Scientist: The target is an ImmA/IrrE family metallo-endopeptidase from Bacilli.

Target sequence: MFDGYIRKISSELNVKIAYLDLTEDDAHYLPTLDIIVVNQNLSEFEQQKAIVHELAHAALHKNEHKLYMVTSRMHRRMENEANNCLIEQLVYHYKEYTEPENANWLDFMERYDVEPEHEFIVKEVMTSAYYGSEQFISFVD

Starting minibinder: SLRARIRQAIADFIAFQARVIEENRRRGAPLGEQAFAERQIRRHLRVLRALDNAPEIDLRGASN

Structure prediction before any mutation:
Amino acid sequence: MFDGYIRKISSELNVKIAYLDLTEDDAHYLPTLDIIVVNQNLSEFEQQKAIVHELAHAALHKNEHKLYMVTSRMHRRMENEANNCLIEQLVYHYKEYTEPENANWLDFMERYDVEPEHEFIVKEVMTSAYYGSEQFISFVD
Amino acid sequence: SLRARIRQAIADFIAFQARVIEENRRRGAPLGEQAFAERQIRRHLRVLRALDNAPEIDLRGASN
């Protein structure tokens, strides 16, 4: 699904991907080395989602990575930004196969195995991708 | 070596996080923020353990 995107972005950012048994964690981005460590035990699709998420950190947060570690507020904000990038790539793929009249955020989340905690982000990104922000209220209602 | 560079990068983050913990303690940060800083150290220690337990490192995207 994301092989082309991952190859393109990792090449543009000069990021390498290391596979290790992380047991509990999905992935980690190491900014000083430009290496993403991903859990080798995840399914291919879950690895790809984790890699896309960490590539967002490499693109957006490389020079601010220490801020990411200082407070839970900064961590949460920067995680939201990275999750938004991942969701955008998933929605881009979904949009290729799903016409606006059939678009459904619950179907999207089920199809791409997106965790329920991301419901708000999914709704925002899907509304923007299909209708622009001013259509959001009509679609949700 | 690649292993040594990864280990050093993680050690540097752990040292940084230890300074964050000390600053939080000194300024009386909320307990949630103190717990957050400790979780970040534990996350980085898990990566070190994974690195030490791996006989080889599977690196993709570039071979240098």

Every structure and binding outcome here is a computational prediction, and none comes from an assay.

The first variant has methionine in place of Glu33, a binder residue that rests against the target's Thr71 and Ser72 and hydrogen-bonds to Ser72, including its backbone. What happens?

Colleague: Computed binding goes down, so the starting design remains the parent sequence. Met33 finds no lasting contact with the target. The likely reason is that methionine cannot replace the hydrogen bonds a carboxylate accepts from this polar patch.

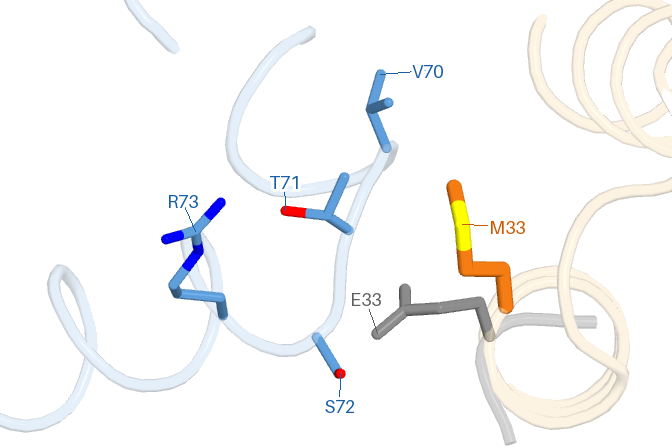
Methionine in place of Glu33 near target Thr71 and Ser72, with the old side chain gray, the new one orange and target residues blue. These views use one predicted model apiece and draw its polar contacts as dashes; the text goes by what most predictions agree on, which may be fewer bonds.

Scientist: What about isoleucine in place of Arg5, tyrosine in place of Arg43 and valine in place of Ile57? On the target, Arg5 touches Leu33, Arg43 lies against His28 and hydrogen-bonds to it, and Ile57 only grazes Ala18.

Colleague: Predicted binding is essentially unchanged, and none is kept. Ile5 still meets Leu33, Tyr43 preserves the His28 contacts while adding target Asp25, and Val57 reaches target Leu20. Each may be neutral, or their effects may cancel.

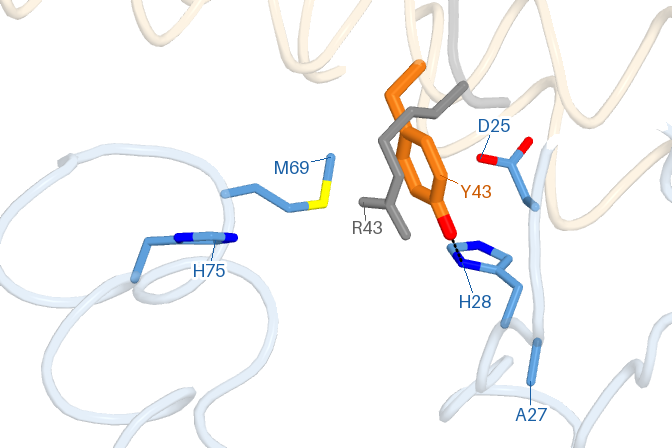
Tyrosine in place of Arg43, near target Asp25, Ala27 and His28.

Scientist: The binder's Arg46 forms salt bridges with the target's Glu24 and Asp25. How does valine in place of Arg46 fare?

Colleague: It is predicted to be harmless, though no gain, so arginine stays. Val46 gives up the salt bridges and settles against target Leu22. Exposed ion pairs compete with water, so a small hydrophobic contact may be worth about as much.

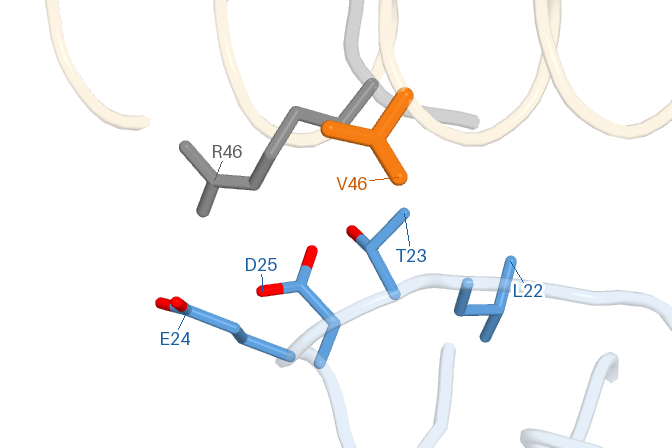
Valine in place of Arg46, beside the target loop from Leu22 to Asp25.

Scientist: Take phenylalanine in place of Arg5, isoleucine in place of Gln17 and glutamine in place of Val47. The old residues respectively touch the target's Leu33, hydrogen-bond to its Met69 backbone and lean on its His28.

Colleague: The set is predicted to impair binding and is dropped. Phe5 stays on Leu33, Ile17 trades the hydrogen bond for packing against Met69, and Gln47 adds a hydrogen bond to His28. These contacts don't explain the decline, and no single substitution can be blamed.

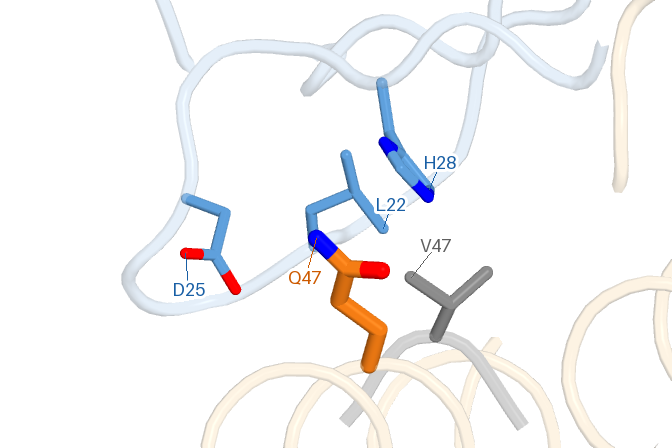
Glutamine in place of Val47, near target Leu22, Asp25 and His28.

Scientist: And tyrosine in place of Phe16, serine in place of Leu59 and glutamate in place of Arg60? Phe16 sits against target Lys66, Met69 and Val70, and Leu59 against target Lys16 and Ala18. Arg60 touches target Tyr19 and shares a backbone hydrogen bond with target Ile17.

Colleague: Predicted binding is sharply reduced, and the parent sequence stands. The binder has no reliable placement, so there are no new contacts to read. An added hydroxyl, a lost hydrophobic side chain and a reversed charge are all possible causes.

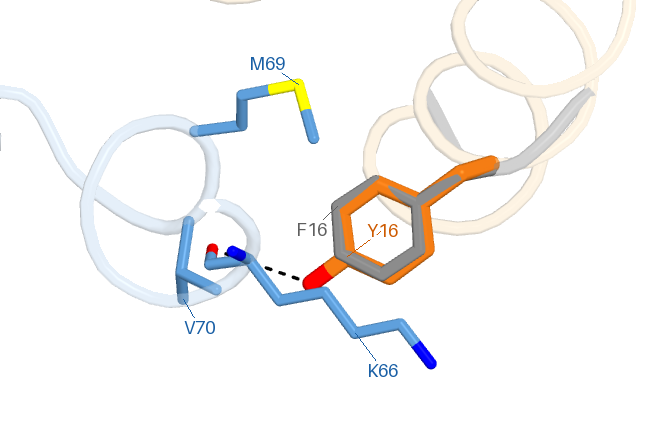
Tyrosine in place of Phe16, with target Lys66, Met69 and Val70.

Scientist: Next is valine in place of Ile6, leucine in place of Phe16 and glycine in place of Gln17. Ile6 contacts the target's Leu33 and Ile35, while the other two meet its loop around Met69.

Colleague: This combination is computed to be unfavorable and is set aside. On the target, Val6 retains only Leu33, Leu16 retains only Lys66, and Gly17 hardly reaches Val70. Shrinking all three probably thins the packing, and glycine may also weaken the binder's first helix.

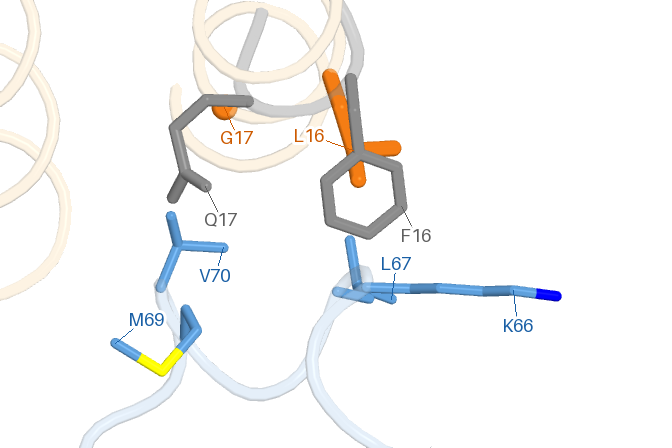
Leucine in place of Phe16 and glycine in place of Gln17, near target Lys66, Leu67, Met69 and Val70.

Scientist: Suppose we have tyrosine in place of Leu2, leucine in place of Phe36 and phenylalanine in place of Leu51. Phe36 covers target Met69, Thr71, Ser72 and His75. Leu2 and Leu51 just brush target Ile35 and Leu20, respectively.

Colleague: Computed binding holds about level, and nothing is carried forward. Tyr2 and Phe51 remain marginal, while Leu36 covers much of the same patch, exchanging Ser72 for Val70. The binder's Glu33 loses its hydrogen bonds to Ser72, but new polar contacts around target Asp25 and His28 may compensate.

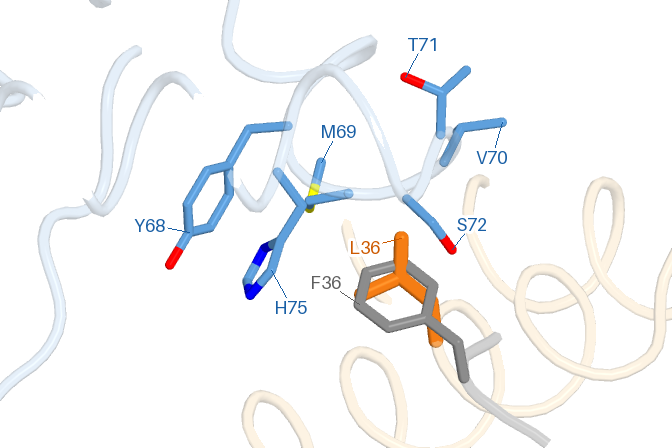
Leucine in place of Phe36, near target Met69, Val70, Thr71 and His75.

Scientist: What does tyrosine in place of Leu2 do alone, given that the leucine scarcely meets target Ile35?

Colleague: Predicted binding is about the same, so leucine stays. The ring now lies against target Lys16 and Ile35, but a contact at the binder's tip may be too exposed to count for much.

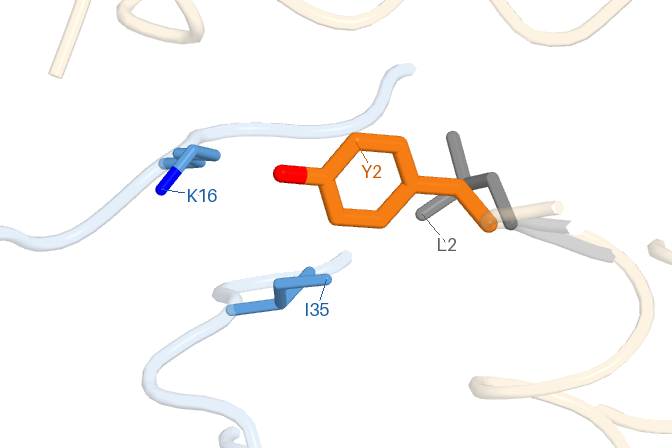
Tyrosine in place of Leu2, beside target Lys16 and Ile35.

Scientist: How about glutamate in place of Arg5, which rests on the target's Leu33?

Colleague: The charge reversal is predicted to be harmless, without earning a place in the parent sequence. Glu5 touches Leu33 too. That suggests the contact uses the side chain's hydrocarbon portion and cares little about the charged end.

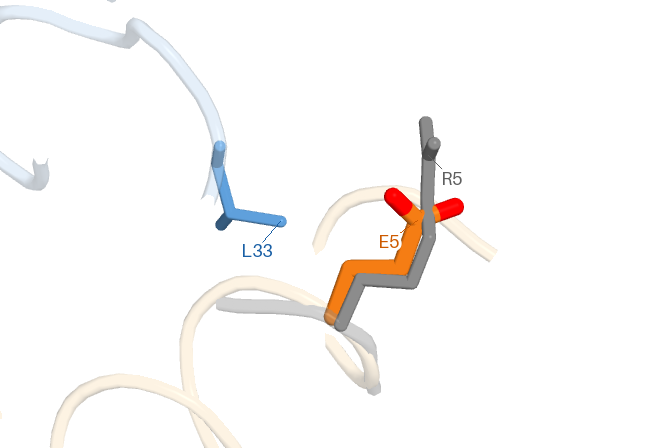
Glutamate in place of Arg5, beside target Leu33.

Scientist: Leu59 of the binder lies on the target strand at Lys16 and Ala18. What comes of phenylalanine in place of Leu59?

Colleague: Computed binding hardly moves, and leucine is retained. Phe59 adds target Ile17, but the neighboring Arg60 loses its backbone hydrogen bond to that residue. Extra packing may be offset by poorer backbone pairing.

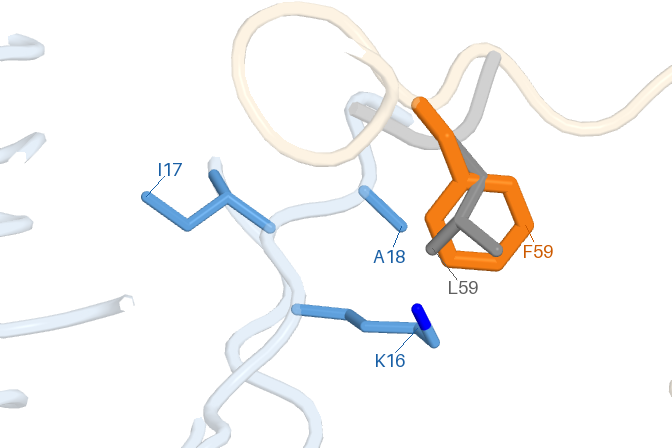
Phenylalanine in place of Leu59, along target Lys16, Ile17 and Ala18.

Scientist: And lysine in place of Arg60, the residue that touches target Tyr19 and pairs with the backbone of target Ile17?

Colleague: It is computed to be neutral and is not adopted. Lys60 preserves both interactions, as one might expect from a similarly long, positive side chain. The binder's Asp58 lets go of Tyr19, with no evident net cost.

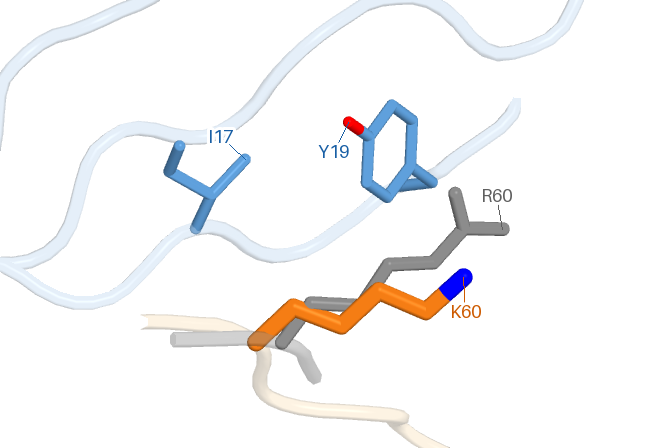
Lysine in place of Arg60, near target Ile17 and Tyr19.

Scientist: What about leucine in place of Gln17, which hydrogen-bonds to the backbone of the target's Met69?

Colleague: Computed binding goes up, and this variant becomes the parent sequence. Leu17 packs against Met69, and elsewhere binder Ile6, Phe36 and Leu51 pick up target Leu30, Val70 and Leu20, respectively. Hydrophobic contact may be worth more here than the hydrogen bond. Isoleucine made similar contacts in an unfavorable variant, though, so either its companion substitutions hurt or leucine's better fit to a helix matters.

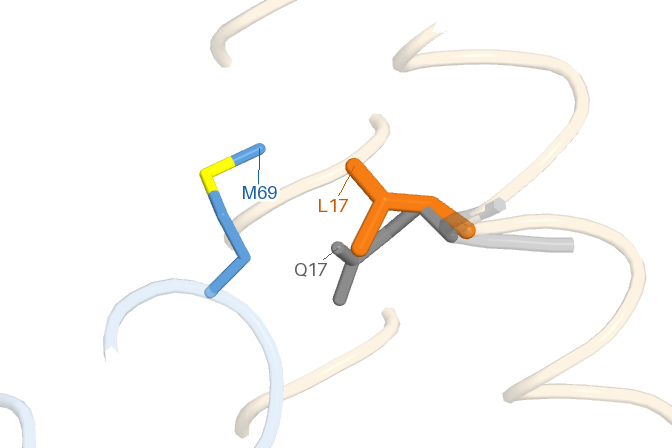
Leucine in place of Gln17, beside target Met69.

Scientist: Now take methionine in place of Arg60, tryptophan in place of Gly61 and tyrosine in place of Asn64. Arg60 still meets target Ile17 and Tyr19, while the other two barely reach target Lys16.

Colleague: Together they are predicted to be harmful, so we stay with the Leu17 parent sequence. Met60 keeps the backbone bond and lies against Ile17 and Tyr19, Trp61 meets Lys16, and Tyr64 reaches target Arg7. The added contacts don't account for the loss, though such bulk might strain the binder's tail.

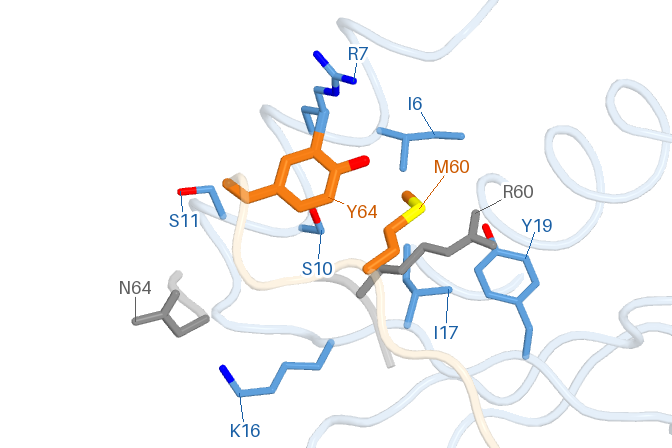
Methionine in place of Arg60 and tyrosine in place of Asn64, near target Arg7, Lys16, Ile17 and Tyr19.

Scientist: In this parent sequence, Arg43 hydrogen-bonds to the backbone of target Ala27. How does tyrosine in place of Arg43 do by itself?

Colleague: Predicted binding is improved, and Tyr43 joins Leu17 in the parent sequence. It rests against target Asp25 and His28 and hydrogen-bonds to His28, while binder Ile57 gains target Leu20. A rigid ring with a polar tip plausibly suits this partly polar surface. Its earlier neutral showing came with two other substitutions and without Leu17, and either difference could have hidden the benefit.

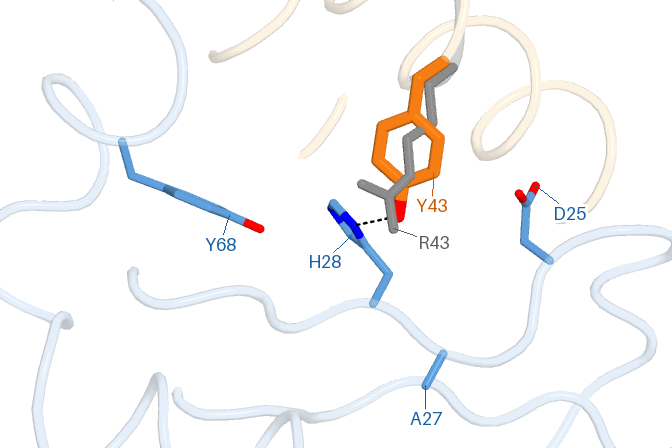
Tyrosine in place of Arg43, with target Asp25, Ala27, His28 and Tyr68.

Scientist: Consider tyrosine in place of Arg5, leucine in place of Phe36 and phenylalanine in place of Leu51. On the target, Arg5 touches Leu33, Phe36 now spans Val70, Thr71, Ser72 and His75, and Leu51 sits on Leu20.

Colleague: Computed binding falls steeply, and all three are discarded. Tyr5 keeps Leu33 and Phe51 spreads across Ala18, Leu20 and Val37, but Leu36 holds only Met69 and His75. The binder's Tyr43 also loses its hydrogen bond to His28. Leu36 and Phe51 were tolerated together before, so the cause could be Tyr5 or a poorer fit in this parent sequence.

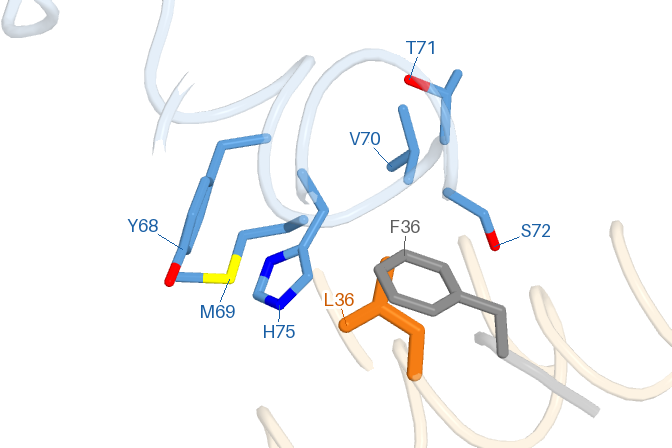
Leucine in place of Phe36, with target Met69 to Ser72 and His75.

Scientist: What of leucine in place of Phe16, tyrosine in place of Gln40 and isoleucine in place of Val47? Phe16 contacts target Lys66 and Val70, Gln40 only skims target Met69 and His75, and Val47 touches target His28.

Colleague: The trio is predicted to improve binding, and all three enter the parent sequence. On the target, Leu16 meets Lys66 and Leu67, Tyr40 lies against Val70 and His75, and Ile47 moves to Asp25. Binder Glu33 also regains its hydrogen bond to the Ser72 backbone. The tyrosine may fill space that glutamine left open, but the credit belongs to the set, especially as Leu16 also appeared in an unfavorable variant.

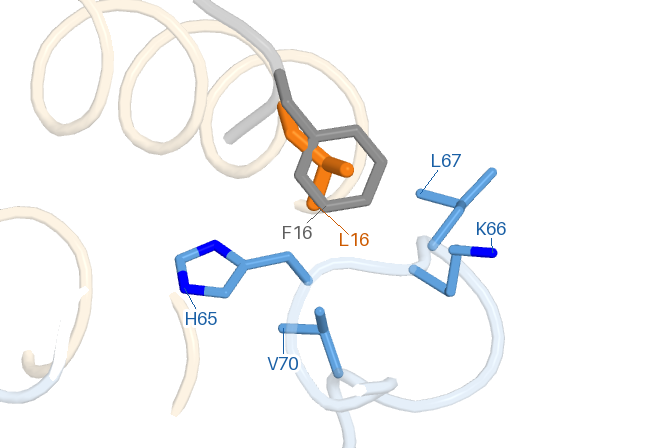
Leucine in place of Phe16, near target His65, Lys66, Leu67 and Val70.

Scientist: With Glu33 against target Thr71 and Ser72 and bonded to that backbone, what does leucine in place of Glu33 do?

Colleague: It is computed to be strongly unfavorable, so glutamate stays. No dependable arrangement of the complex emerges. Together with the methionine result, this suggests the site wants a polar or acidic side chain, even though the individual hydrogen bonds come and go between variants.

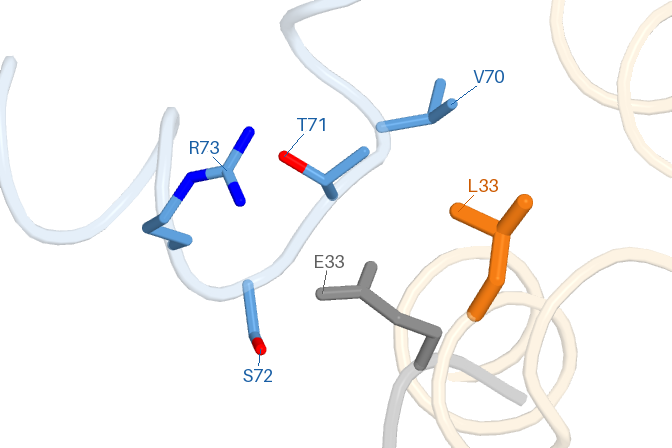
Leucine in place of Glu33, with target Val70, Thr71, Ser72 and Arg73.

Scientist: The binder's Ile57 rests on target Leu20. How about glutamate in place of Ile57?

Colleague: Predicted binding is greatly reduced, and isoleucine is kept. Glu57 makes no stable contact, and the adjacent Asp58 loses its backbone hydrogen bond to target Tyr19. A charge is a poor partner for leucine, so a hydrophobic residue here probably holds the binder's loop against the strand. Valine, which also reached Leu20 in a neutral variant, fits that reading.

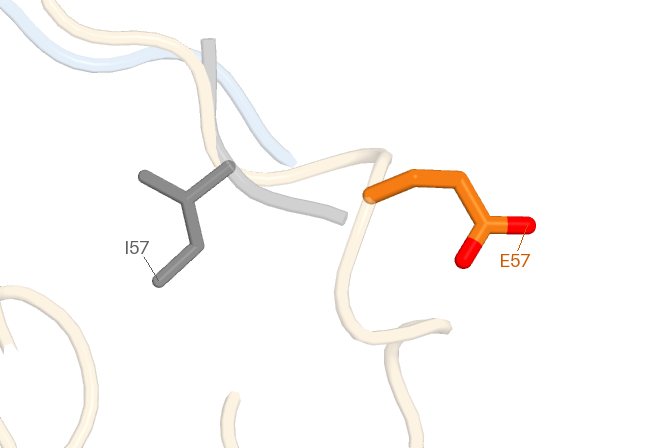
Glutamate in place of Ile57, with the old binder laid onto the new pose and no target residue near enough to draw.

Scientist: And aspartate in place of Asn64, the binder's terminal residue, which only grazes target Arg7?

Colleague: Predicted binding is effectively unchanged, and asparagine remains. Asp64 forms no persistent contact, not even a salt bridge to Arg7. The chain end is probably too loose to make use of the charge.

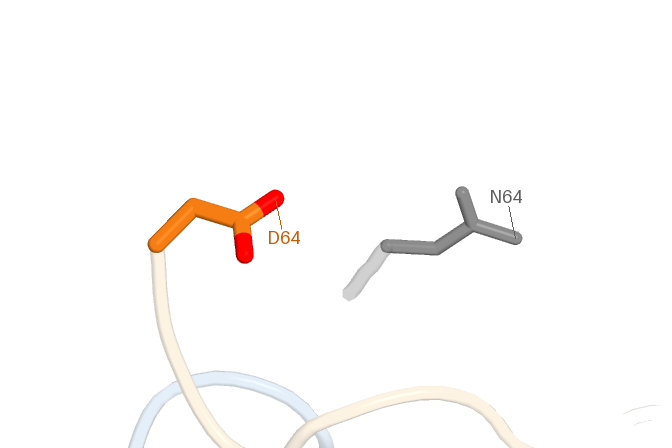
Aspartate in place of Asn64, with the old binder laid onto the new pose and no target residue within drawing range.

Scientist: Which design comes out best overall?

Colleague: The one carrying Leu16, Leu17, Tyr40, Tyr43 and Ile47. Its predicted binding is far better than that of the starting design, and its interface is modelled with confidence.

Final sequence: SLRARIRQAIADFIALLARVIEENRRRGAPLGEQAFAERYIRYHLRILRALDNAPEIDLRGASN

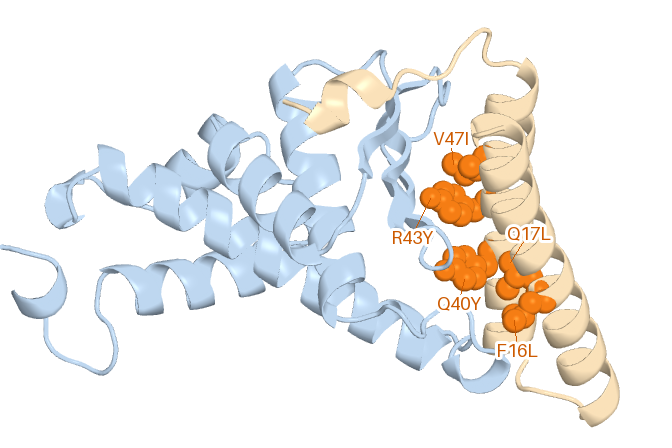
The final complex, with the target pale blue, the binder pale orange and the side chains that differ from the start as orange spheres.

Scientist: So what does this target want from a binder?

Colleague: The predictions favor hydrophobic packing with a few well-placed polar groups. Along the target's stretch from His65 to His75, they favor nonpolar residues at binder positions 13, 16 and 20, rings at 36 and 40, and glutamate at 33. Leu17 is predicted to help, although it makes no steady contact in the final model, and Leu16, Tyr40 and Ile47 are supported only as a group.

Near the target's His28, the preference is for tyrosine at binder position 43, which can both pack and hydrogen-bond. The target's Leu20 is covered by binder Leu51, Ala54 and Ile57, with Asp58 pairing to the Tyr19 backbone and Leu59 resting on Ala18. Binder Ile6 adds hydrophobic contact with target Leu30 and Val37.

Binder positions 2, 5, 46, 59, 60 and 64 each tolerate the single substitution tried there, with no predicted gain. The predictions argue against a hydrophobic residue at 33, a negative charge at 57, shrinking several contact residues on the first helix at once, and loading the tail with bulky side chains merely to touch more of the target.